# Reshaping a minibinder against an arginine-rich site on a RidA protein

An arginine near the target's N terminus was the most distinctive residue of this site, ringed in the starting model by acidic, aromatic and backbone groups from the binder. The target was a RidA family protein from Alphaproteobacteria, and the binder was a 71-residue minibinder. All structures and binding effects described here were computed, and none was measured.

Target sequence: MVIPTDRAQAAYDQIHYAPARRAGDYLYISGVIAGPRAGEGRDAAAFKDQARRAFRTIEATLKAEGLTFADVTMINSFHVWNGPGFTGSREEQFATFSAAKDEFMPAPHPAWTAVGTTGLLAPDGVVEIQMIAYAPKRGGRR

Starting binder: MLEELIKRLKEAGVEYEERDDMLYIYFDDSPLDVSGPDILIIDKDESESEIKKLVKEAEKGIEEYEKRKNQ

Backbone model:
Amino acid sequence: MVIPTDRAQAAYDQIHYAPARRAGDYLYISGVIAGPRAGEGRDAAAFKDQARRAFRTIEATLKAEGLTFADVTMINSFHVWNGPGFTGSREEQFATFSAAKDEFMPAPHPAWTAVGTTGLLAPDGVVEIQMIAYAPKRGGRR
Amino acid sequence: MLEELIKRLKEAGVEYEERDDMLYIYFDDSPLDVSGPDILIIDKDESESEIKKLVKEAEKGIEEYEKRKNQ
Repeated sequence: MVIPTDRAQAAYDQIHYAPARRAGDYLYISGVIAGPRAGEGRDAAAFKDQARRAFRTIEATLKAEGLTFADVTMINSFHVWNGPGFTGSREEQFATFSAAKDEFMPAPHPAWTAVGTTGLLAPDGVVEIQMIAYAPKRGGRR
Repeated sequence: MLEELIKRLKEAGVEYEERDDMLYIYFDDSPLDVSGPDILIIDKDESESEIKKLVKEAEKGIEEYEKRKNQ
């Protein structure tokens, strides 16, 4: 169980989800939403920065378990193509997301499913990103 | 630089947590959201240039947070 902060512990206790959960040799990472904060733009350039921010959140979870994006074997991305958070085409959104992903995720590349959805829990959310990492125990306690 | 940011976060009333080498900054009013777009994380072990970029992003977030509170 990966619960790095007091806020994450409160969410685990009250709404019953964890940032990540280990099962066997795999780490299952809860979805992270990329989208605009108040005052941010909704074009491709703004979305790229918002995607980077989401990848940094996932990276913190990985680092808490001594992992990097090289350990990620599966990525699922759930895209709101035509929502209020993004003002471009589906093709532009996917290309922009892919470019941000390439900044963080090296070879060997993960399995990937990218699908559309009508909405995310964040009202202006653009994409929710879920990952599974290969995370064998490294010896010692945890 | 991060000490100055933390002072600014305290003054603005923005929730934050320090854990190991990570600074977690929460710009929303939902204390149970740990995965949404209003969360900014700064890894203290990042390069100085990356930290400067993230501090600038955090300062913008503080300004928007204060603007929202003044409505």

Each variant was built on, and compared with, the best design up to that point, called the template.

## The central loop and the helix-facing edge

P37R replaced a binder loop proline that lay against target Ile33, Gly35 and Ala122 and hydrogen-bonded through its backbone to target Arg37 and Arg53. The variant was predicted to underperform the template. The new arginine touched target Gly35 and Pro36 and kept the Arg53 bond, but lost the proline's other contacts, while binder Asp33 and Val34 let go of target Arg7. A compact, rigid ring probably suited this spot better than a long cation beside target arginines.

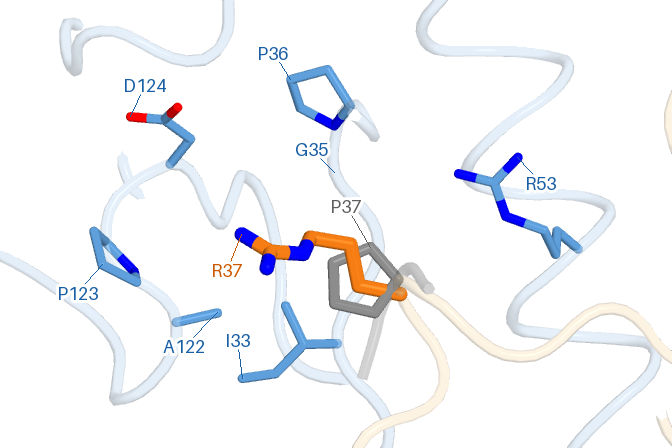
P37R is shown with the old side chain in gray, the new one in orange, and target residues including Ile33, Gly35, Pro36 and Arg53 in blue. The close-ups each come from a single predicted structure, whose polar contacts are dashed; the description keeps to bonds found in a majority of the models.

M22Y and D43E came together. On the binder's second strand, Met22 had rested on target Ala60 and Lys63, and on the third, Asp43 had formed a salt bridge with that lysine. Binding held steady in the model, and neither substitution was kept. Tyr22 touched only target Ala60, while Glu43 preserved the bridge but sat near target Glu59, a like charge. Binder Asp45 lost its own bridge to Lys63. This edge apparently tolerated some rearrangement, though opposing effects could have cancelled.

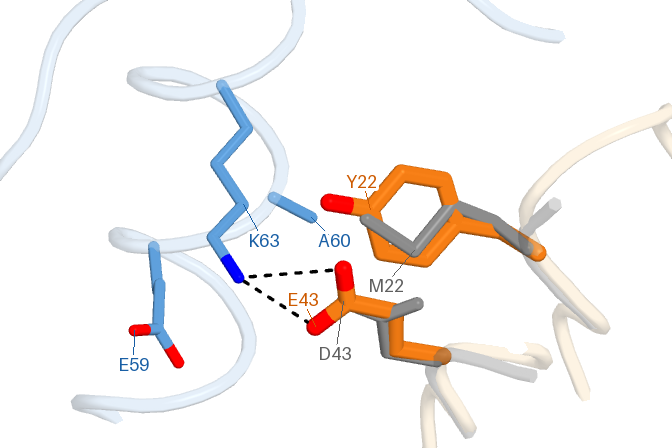
M22Y and D43E are shown beside target Glu59, Ala60 and Lys63.

E46V removed a binder loop glutamate that sat close to the similarly charged target Glu59. The computed verdict was strongly unfavorable, and the binder could no longer be placed reliably. Removing a repulsion would ordinarily help, so the contacts did not explain this result.

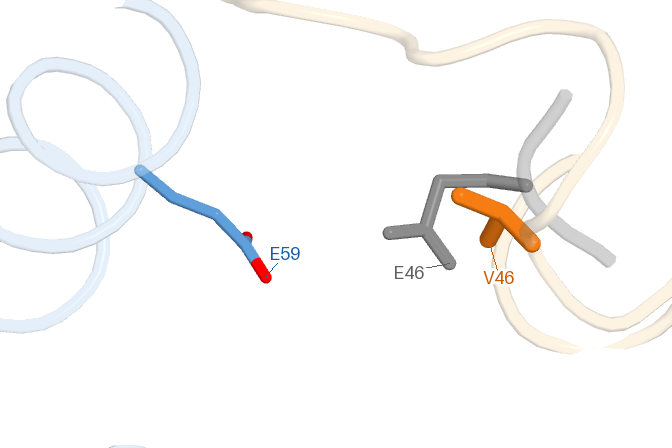
E46V is shown near target Glu59.

D38P changed a central loop residue of the binder that leaned on target Arg37. The complex was expected to form far less readily, and no dependable binding geometry emerged. Proline restricts the backbone, and placing one directly after binder Pro37 may have distorted the loop while also removing a negative charge beside an arginine.

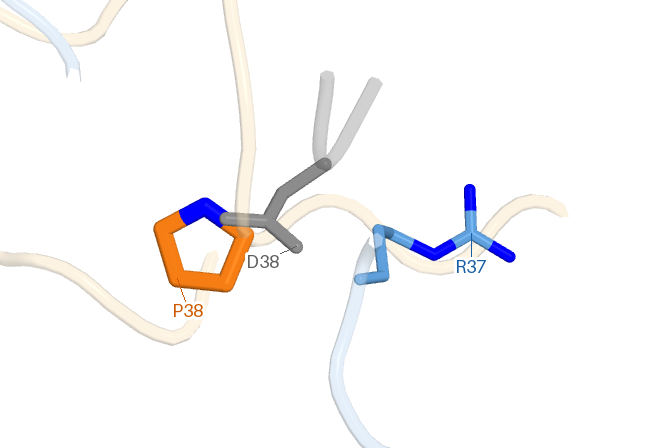
D38P is shown next to target Arg37.

## The strands facing the target's N terminus

R19N was paired with Y26I. Binder Arg19, on the first strand, had touched target Thr5 and formed a salt bridge with Asp6, while binder Tyr26, on the second, lay against target Arg7. This variant fell short of the template in predicted binding. Asn19 found no lasting partner, and although Ile26 still touched Arg7, that arginine lost its bridge to binder Asp28 and its bond to the backbone of binder Asp33. Either the missing charge or the disturbed Arg7 surroundings could have been responsible.

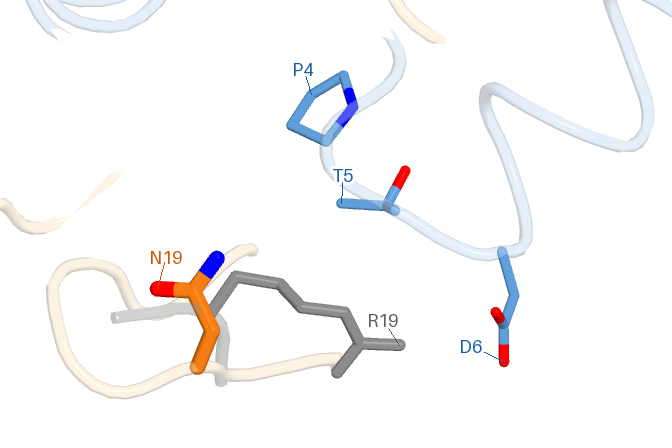
R19N is shown with target Pro4, Thr5 and Asp6.

E17N and G36W were tried together. Binder Glu17 had lain against target Thr5 and Asp6 and hydrogen-bonded to the backbone of Asp6 and Arg7, whereas binder Gly36 only grazed target Ile33. Modelled binding dropped, and the binder's position became uncertain. Asparagine may have been too short to reach the target backbone, or tryptophan too bulky for the central loop.

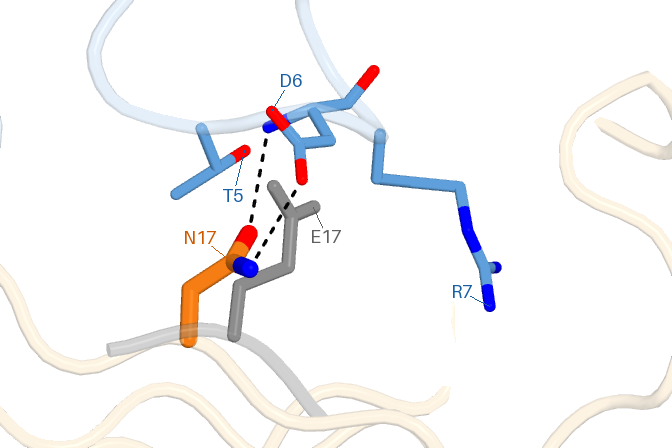
E17N is shown with target Thr5, Asp6 and Arg7.

## The second helix and the face of the sheet

S35A removed a hydroxyl from the binder's second helix, where serine touched target Val32 and shared a backbone-to-backbone hydrogen bond with target Ile33. The prediction was favorable, and this variant became the template. Alanine kept both interactions, so no new contact explained the gain. Its stronger helix preference, or the lower cost of burying a methyl group, may have helped.

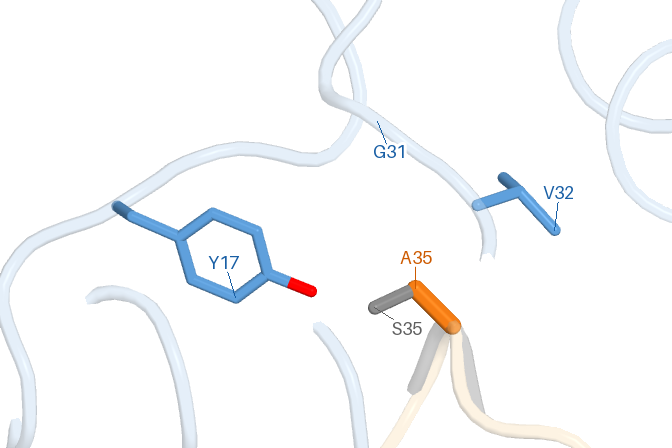
S35A is shown among target Tyr17, Gly31 and Val32.

M22F and I39L changed the binder's sheet, where Met22 contacted target Ala60 and Lys63, and Ile39 lightly brushed target Arg7, Arg53 and Thr57. The complex was predicted to form more readily, and both substitutions joined S35A in the template. Phe22 kept the methionine's partners, and Leu39 remained in faint contact with Arg53 and Thr57. Elsewhere, binder Arg68 reached target Ala38, while binder Arg19 left target Thr5 and binder Glu50 lost its bridge to target Arg56. A rigid nonpolar ring may have covered the target helix better, but the leucine could equally have contributed.

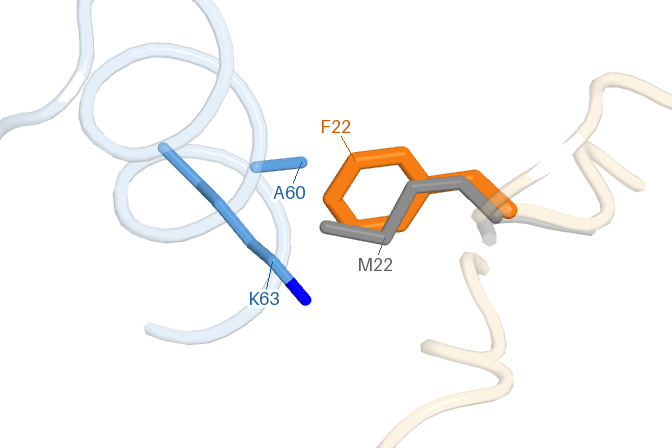
M22F is shown against target Ala60 and Lys63.

## Around the target's Arg37

G61I added a branched side chain to the binder's third helix, where glycine had only skimmed target Arg37. The variant was predicted to bind far more weakly than the template and had no trustworthy docked arrangement. There was probably too little room for isoleucine, either against the target or within the binder's own fold.

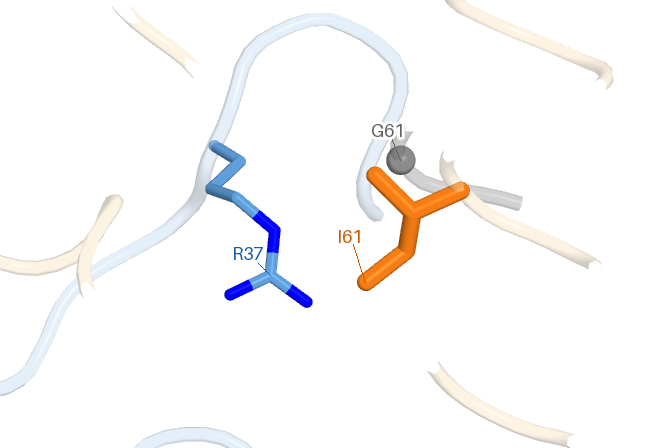
G61I is shown near target Arg37.

F27K replaced a binder loop phenylalanine that lay against target Arg37. Binding fell sharply in the model, which could not settle on a placement. An aromatic ring offers arginine a flat surface to rest on, and lysine likely exchanged that support for charge repulsion.

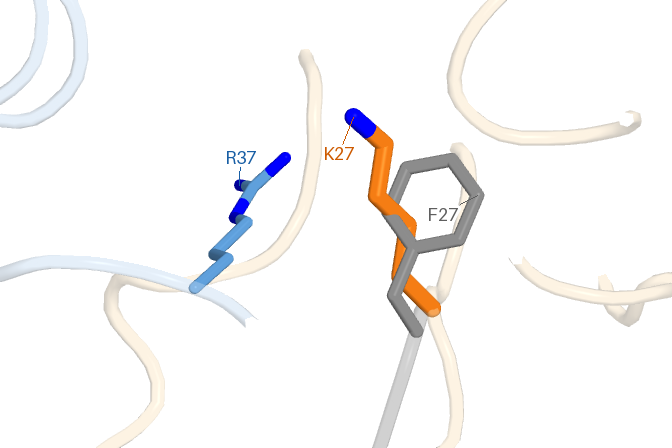
F27K is shown beside target Arg37.

E17L and F27T altered both the binder glutamate that held the backbone of target Asp6 and Arg7 and the ring next to target Arg37. The computed effect was strongly unfavorable, with no reliable complex to inspect. Leucine's side chain cannot hydrogen-bond and threonine offers little nonpolar surface, so either could have done the damage.

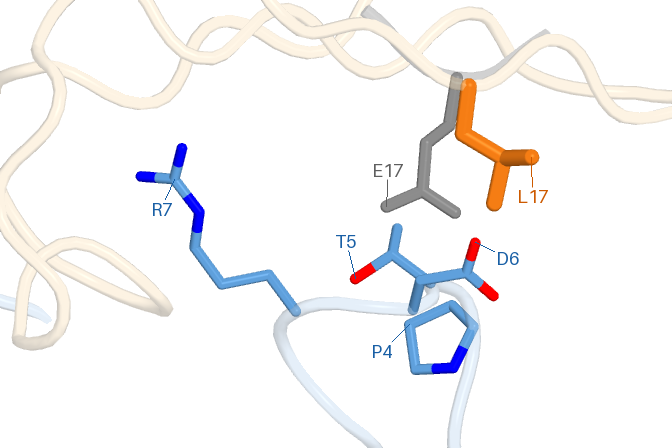
E17L is shown with target Pro4, Thr5, Asp6 and Arg7.

## Charge pairs and packing along the target helix

E57Y replaced a glutamate on the binder's third helix that formed salt bridges with target Arg37, Arg53 and Arg56, despite lying near target Glu40. The complex was expected to form much less readily, and its geometry was left in doubt. A bulky neutral ring presumably could not stand in for a carboxylate among clustered positive charges.

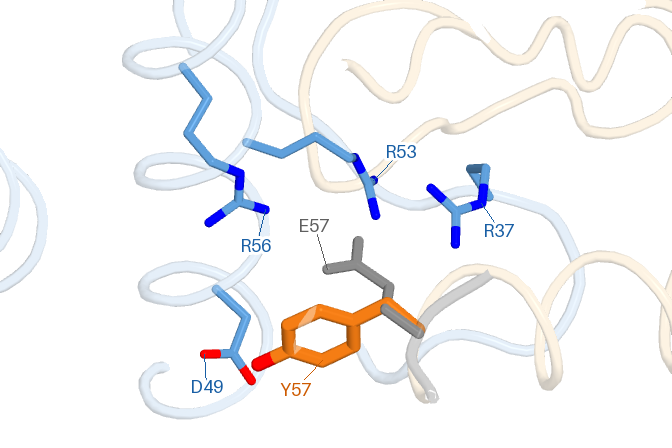
E57Y is shown laid onto the template's pose, with target Arg37, Asp49, Arg53 and Arg56.

D43L removed the binder's third-strand carboxylate that paired with target Lys63. The variant underperformed the template in the prediction. Leucine rested on target Glu59 instead, probably a poor exchange for a salt bridge. Since glutamate had been tolerated here alongside M22Y, charge seemed to matter more than exact length.

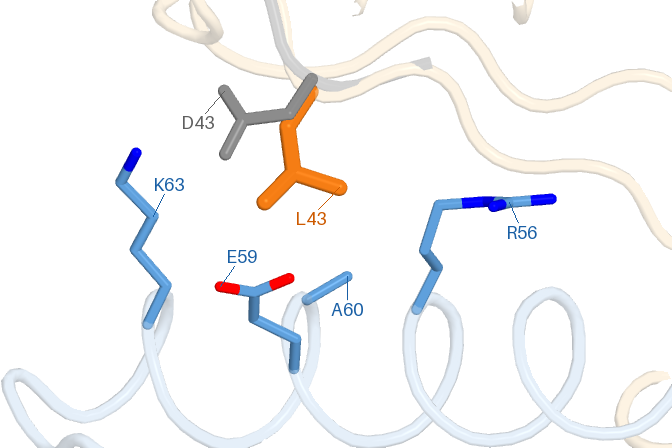
D43L is shown with target Arg56, Glu59, Ala60 and Lys63.

R19K was combined with E57Q. In this template, binder Arg19 bonded to the backbone of target Pro4 and paired with Asp6, while binder Glu57 engaged the target's arginine cluster. Predicted binding dropped steeply. Lys19 kept the Asp6 bridge and touched target Thr5, and binder Glu50 regained target Arg56, but Gln57 only grazed target Arg37, Asp49 and Arg53. Losing the charge at position 57 was the likelier cause, although the pairing left that unproven.

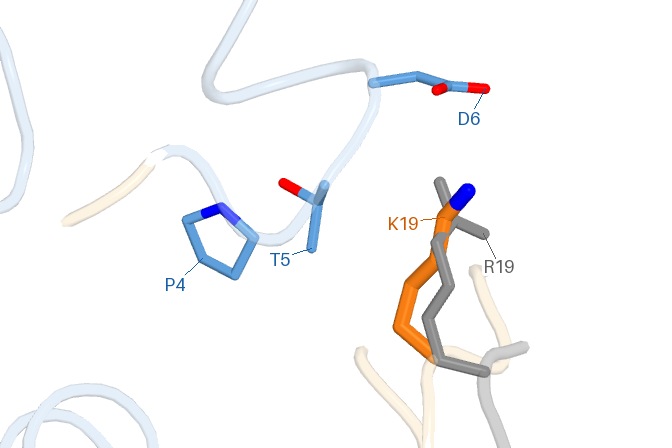
R19K is shown with target Pro4, Thr5 and Asp6.

D33S and I41V affected separate patches. Binder Asp33, in the second helix, had bonded through its backbone to target Arg7, and binder Ile41, on the third strand, had touched target Thr57 and Ala60. The predicted effect was strongly favorable, and both substitutions entered the template.

Ser33 hydrogen-bonded to target Arg7, and binder Asp28 switched from a salt bridge to a backbone bond with that arginine. Binder Pro31 gained target Ala11, while binder Leu32 traded target Ala10 and Gln14 for Leu121. Val41 kept only the Thr57 contact. Serine may have reseated the second helix, or the smaller valine may have eased the sheet's fit, but neither was tried alone.

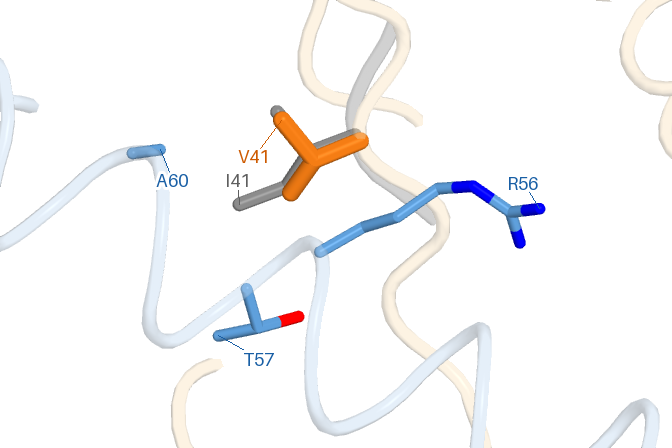
I41V is shown facing target Arg56, Thr57 and Ala60.

## The target's Gly35 to Glu40 loop and its neighbors

D38H and L40I changed binder residues that rested on target Arg37 and Arg53, respectively. The complex was predicted to form less readily. His38 stayed on Arg37, and Ile40 now touched it in place of Arg53. Binder Leu32 lost target Leu121, although polar contacts appeared elsewhere, including a bridge from binder Asp28 to target Arg7. These gains apparently did not make up for the altered packing or the missing acid.

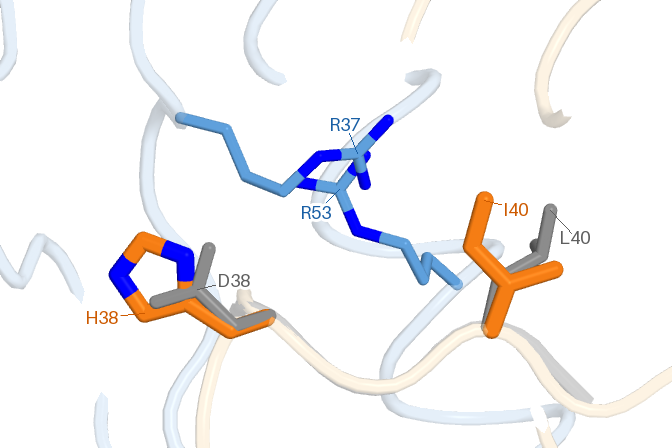
L40I and D38H are shown with target Arg37 and Arg53.

F27I came with E64Q. Binder Phe27 had supported target Arg37, and binder Glu64, on the third helix, had lain across target Ala38 and Gly39. The variant trailed the template by a wide margin in computed binding. Ile27 still touched Arg37, Gln64 kept only Ala38, and binder Val34 lost target Ala8, though binder Glu57 regained target Arg56. A need for the aromatic ring would fit every variant at position 27, but E64Q could have shared the blame.

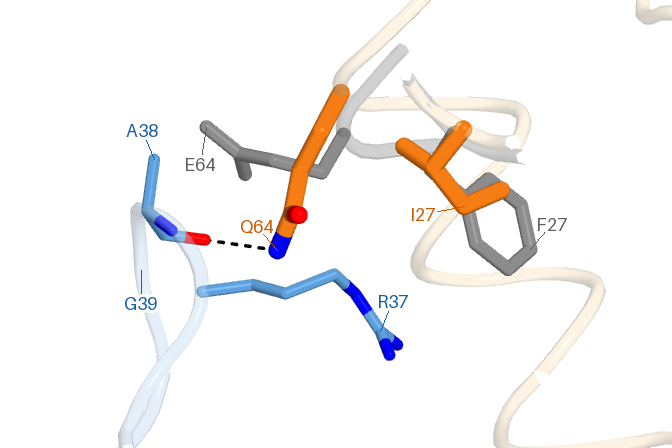
E64Q and F27I are shown with target Arg37, Ala38 and Gly39.

L32F was paired with E57Q. Binder Leu32 had contacted target Ile15 and Leu121, and binder Glu57 had bridged target Arg37 and Arg53. Binding declined in the model. Phe32 kept the leucine's partners and binder Pro37 gained target Ala122, but Gln57 made only glancing contact with target Arg37 and Asp49. The lost carboxylate was again the natural suspect, though the phenylalanine's own effect remained unknown.

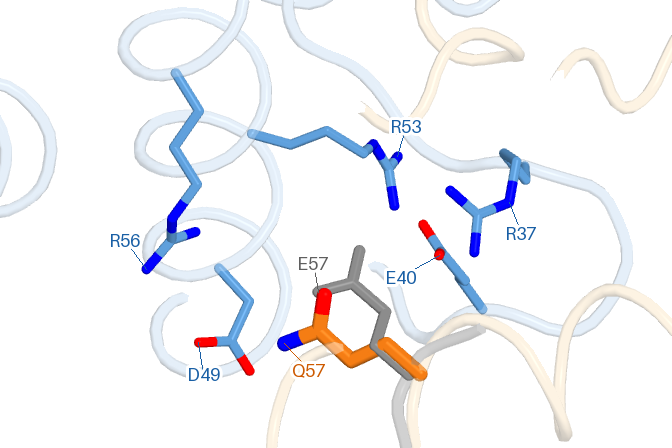
E57Q is shown among target Arg37, Glu40, Asp49, Arg53 and Arg56.

P37W and E50D were introduced together. Binder Pro37 had sat on target Ile33 and Gly35 with a backbone bond to Arg53, and binder Glu50, on the third helix, had paired with target Arg56. The complex was expected to form far less readily. Trp37 touched target Ile33 and Ala122 but lost Gly35 and the Arg53 bond, while Asp50 had no consistent partner. The indole was perhaps too large for the loop's seat, and the aspartate too short to reach its arginine.

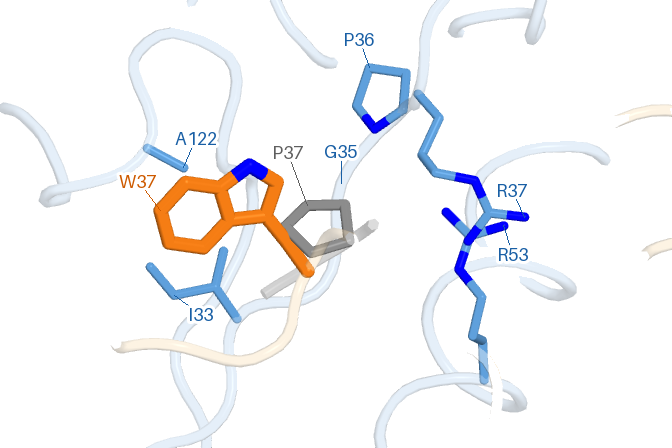
P37W is shown with target residues including Ile33, Gly35, Arg53 and Ala122.

## The whole interface

The best design carried M22F, D33S, S35A, I39L and I41V. It was predicted to bind far better than the starting binder, and its interface was modelled with confidence.

Final binder: MLEELIKRLKEAGVEYEERDDFLYIYFDDSPLSVAGPDLLVIDKDESESEIKKLVKEAEKGIEEYEKRKNQ

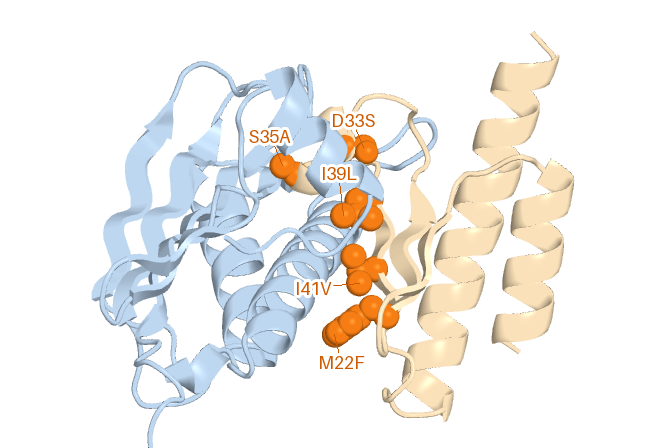
The final complex is shown with the target in pale blue, the binder in pale orange, and side chains that differ from the start as orange spheres.

The predictions favored a binder that met the target's arginine cluster with a glutamate at position 57 and supported target Arg37 with a phenylalanine at 27. An acid at binder position 43 suited target Lys63. At the target's N terminus, the preferred arrangement had binder Glu17 holding the backbone, Arg19 paired with target Asp6, and Tyr26 and Ser33 around target Arg7, though that evidence came entirely from paired substitutions.

Near target Val32 and Ile33, the models preferred compact binder residues, namely Ala35 and Pro37. Along the target helix they favored nonpolar Phe22, Leu39 and Val41, none of which was tested alone. They disfavored bulk at binder positions 37 and 61, proline at 38, loss of the ring at 27, neutral residues at 43 and 57 and, for reasons the contacts did not reveal, valine at 46.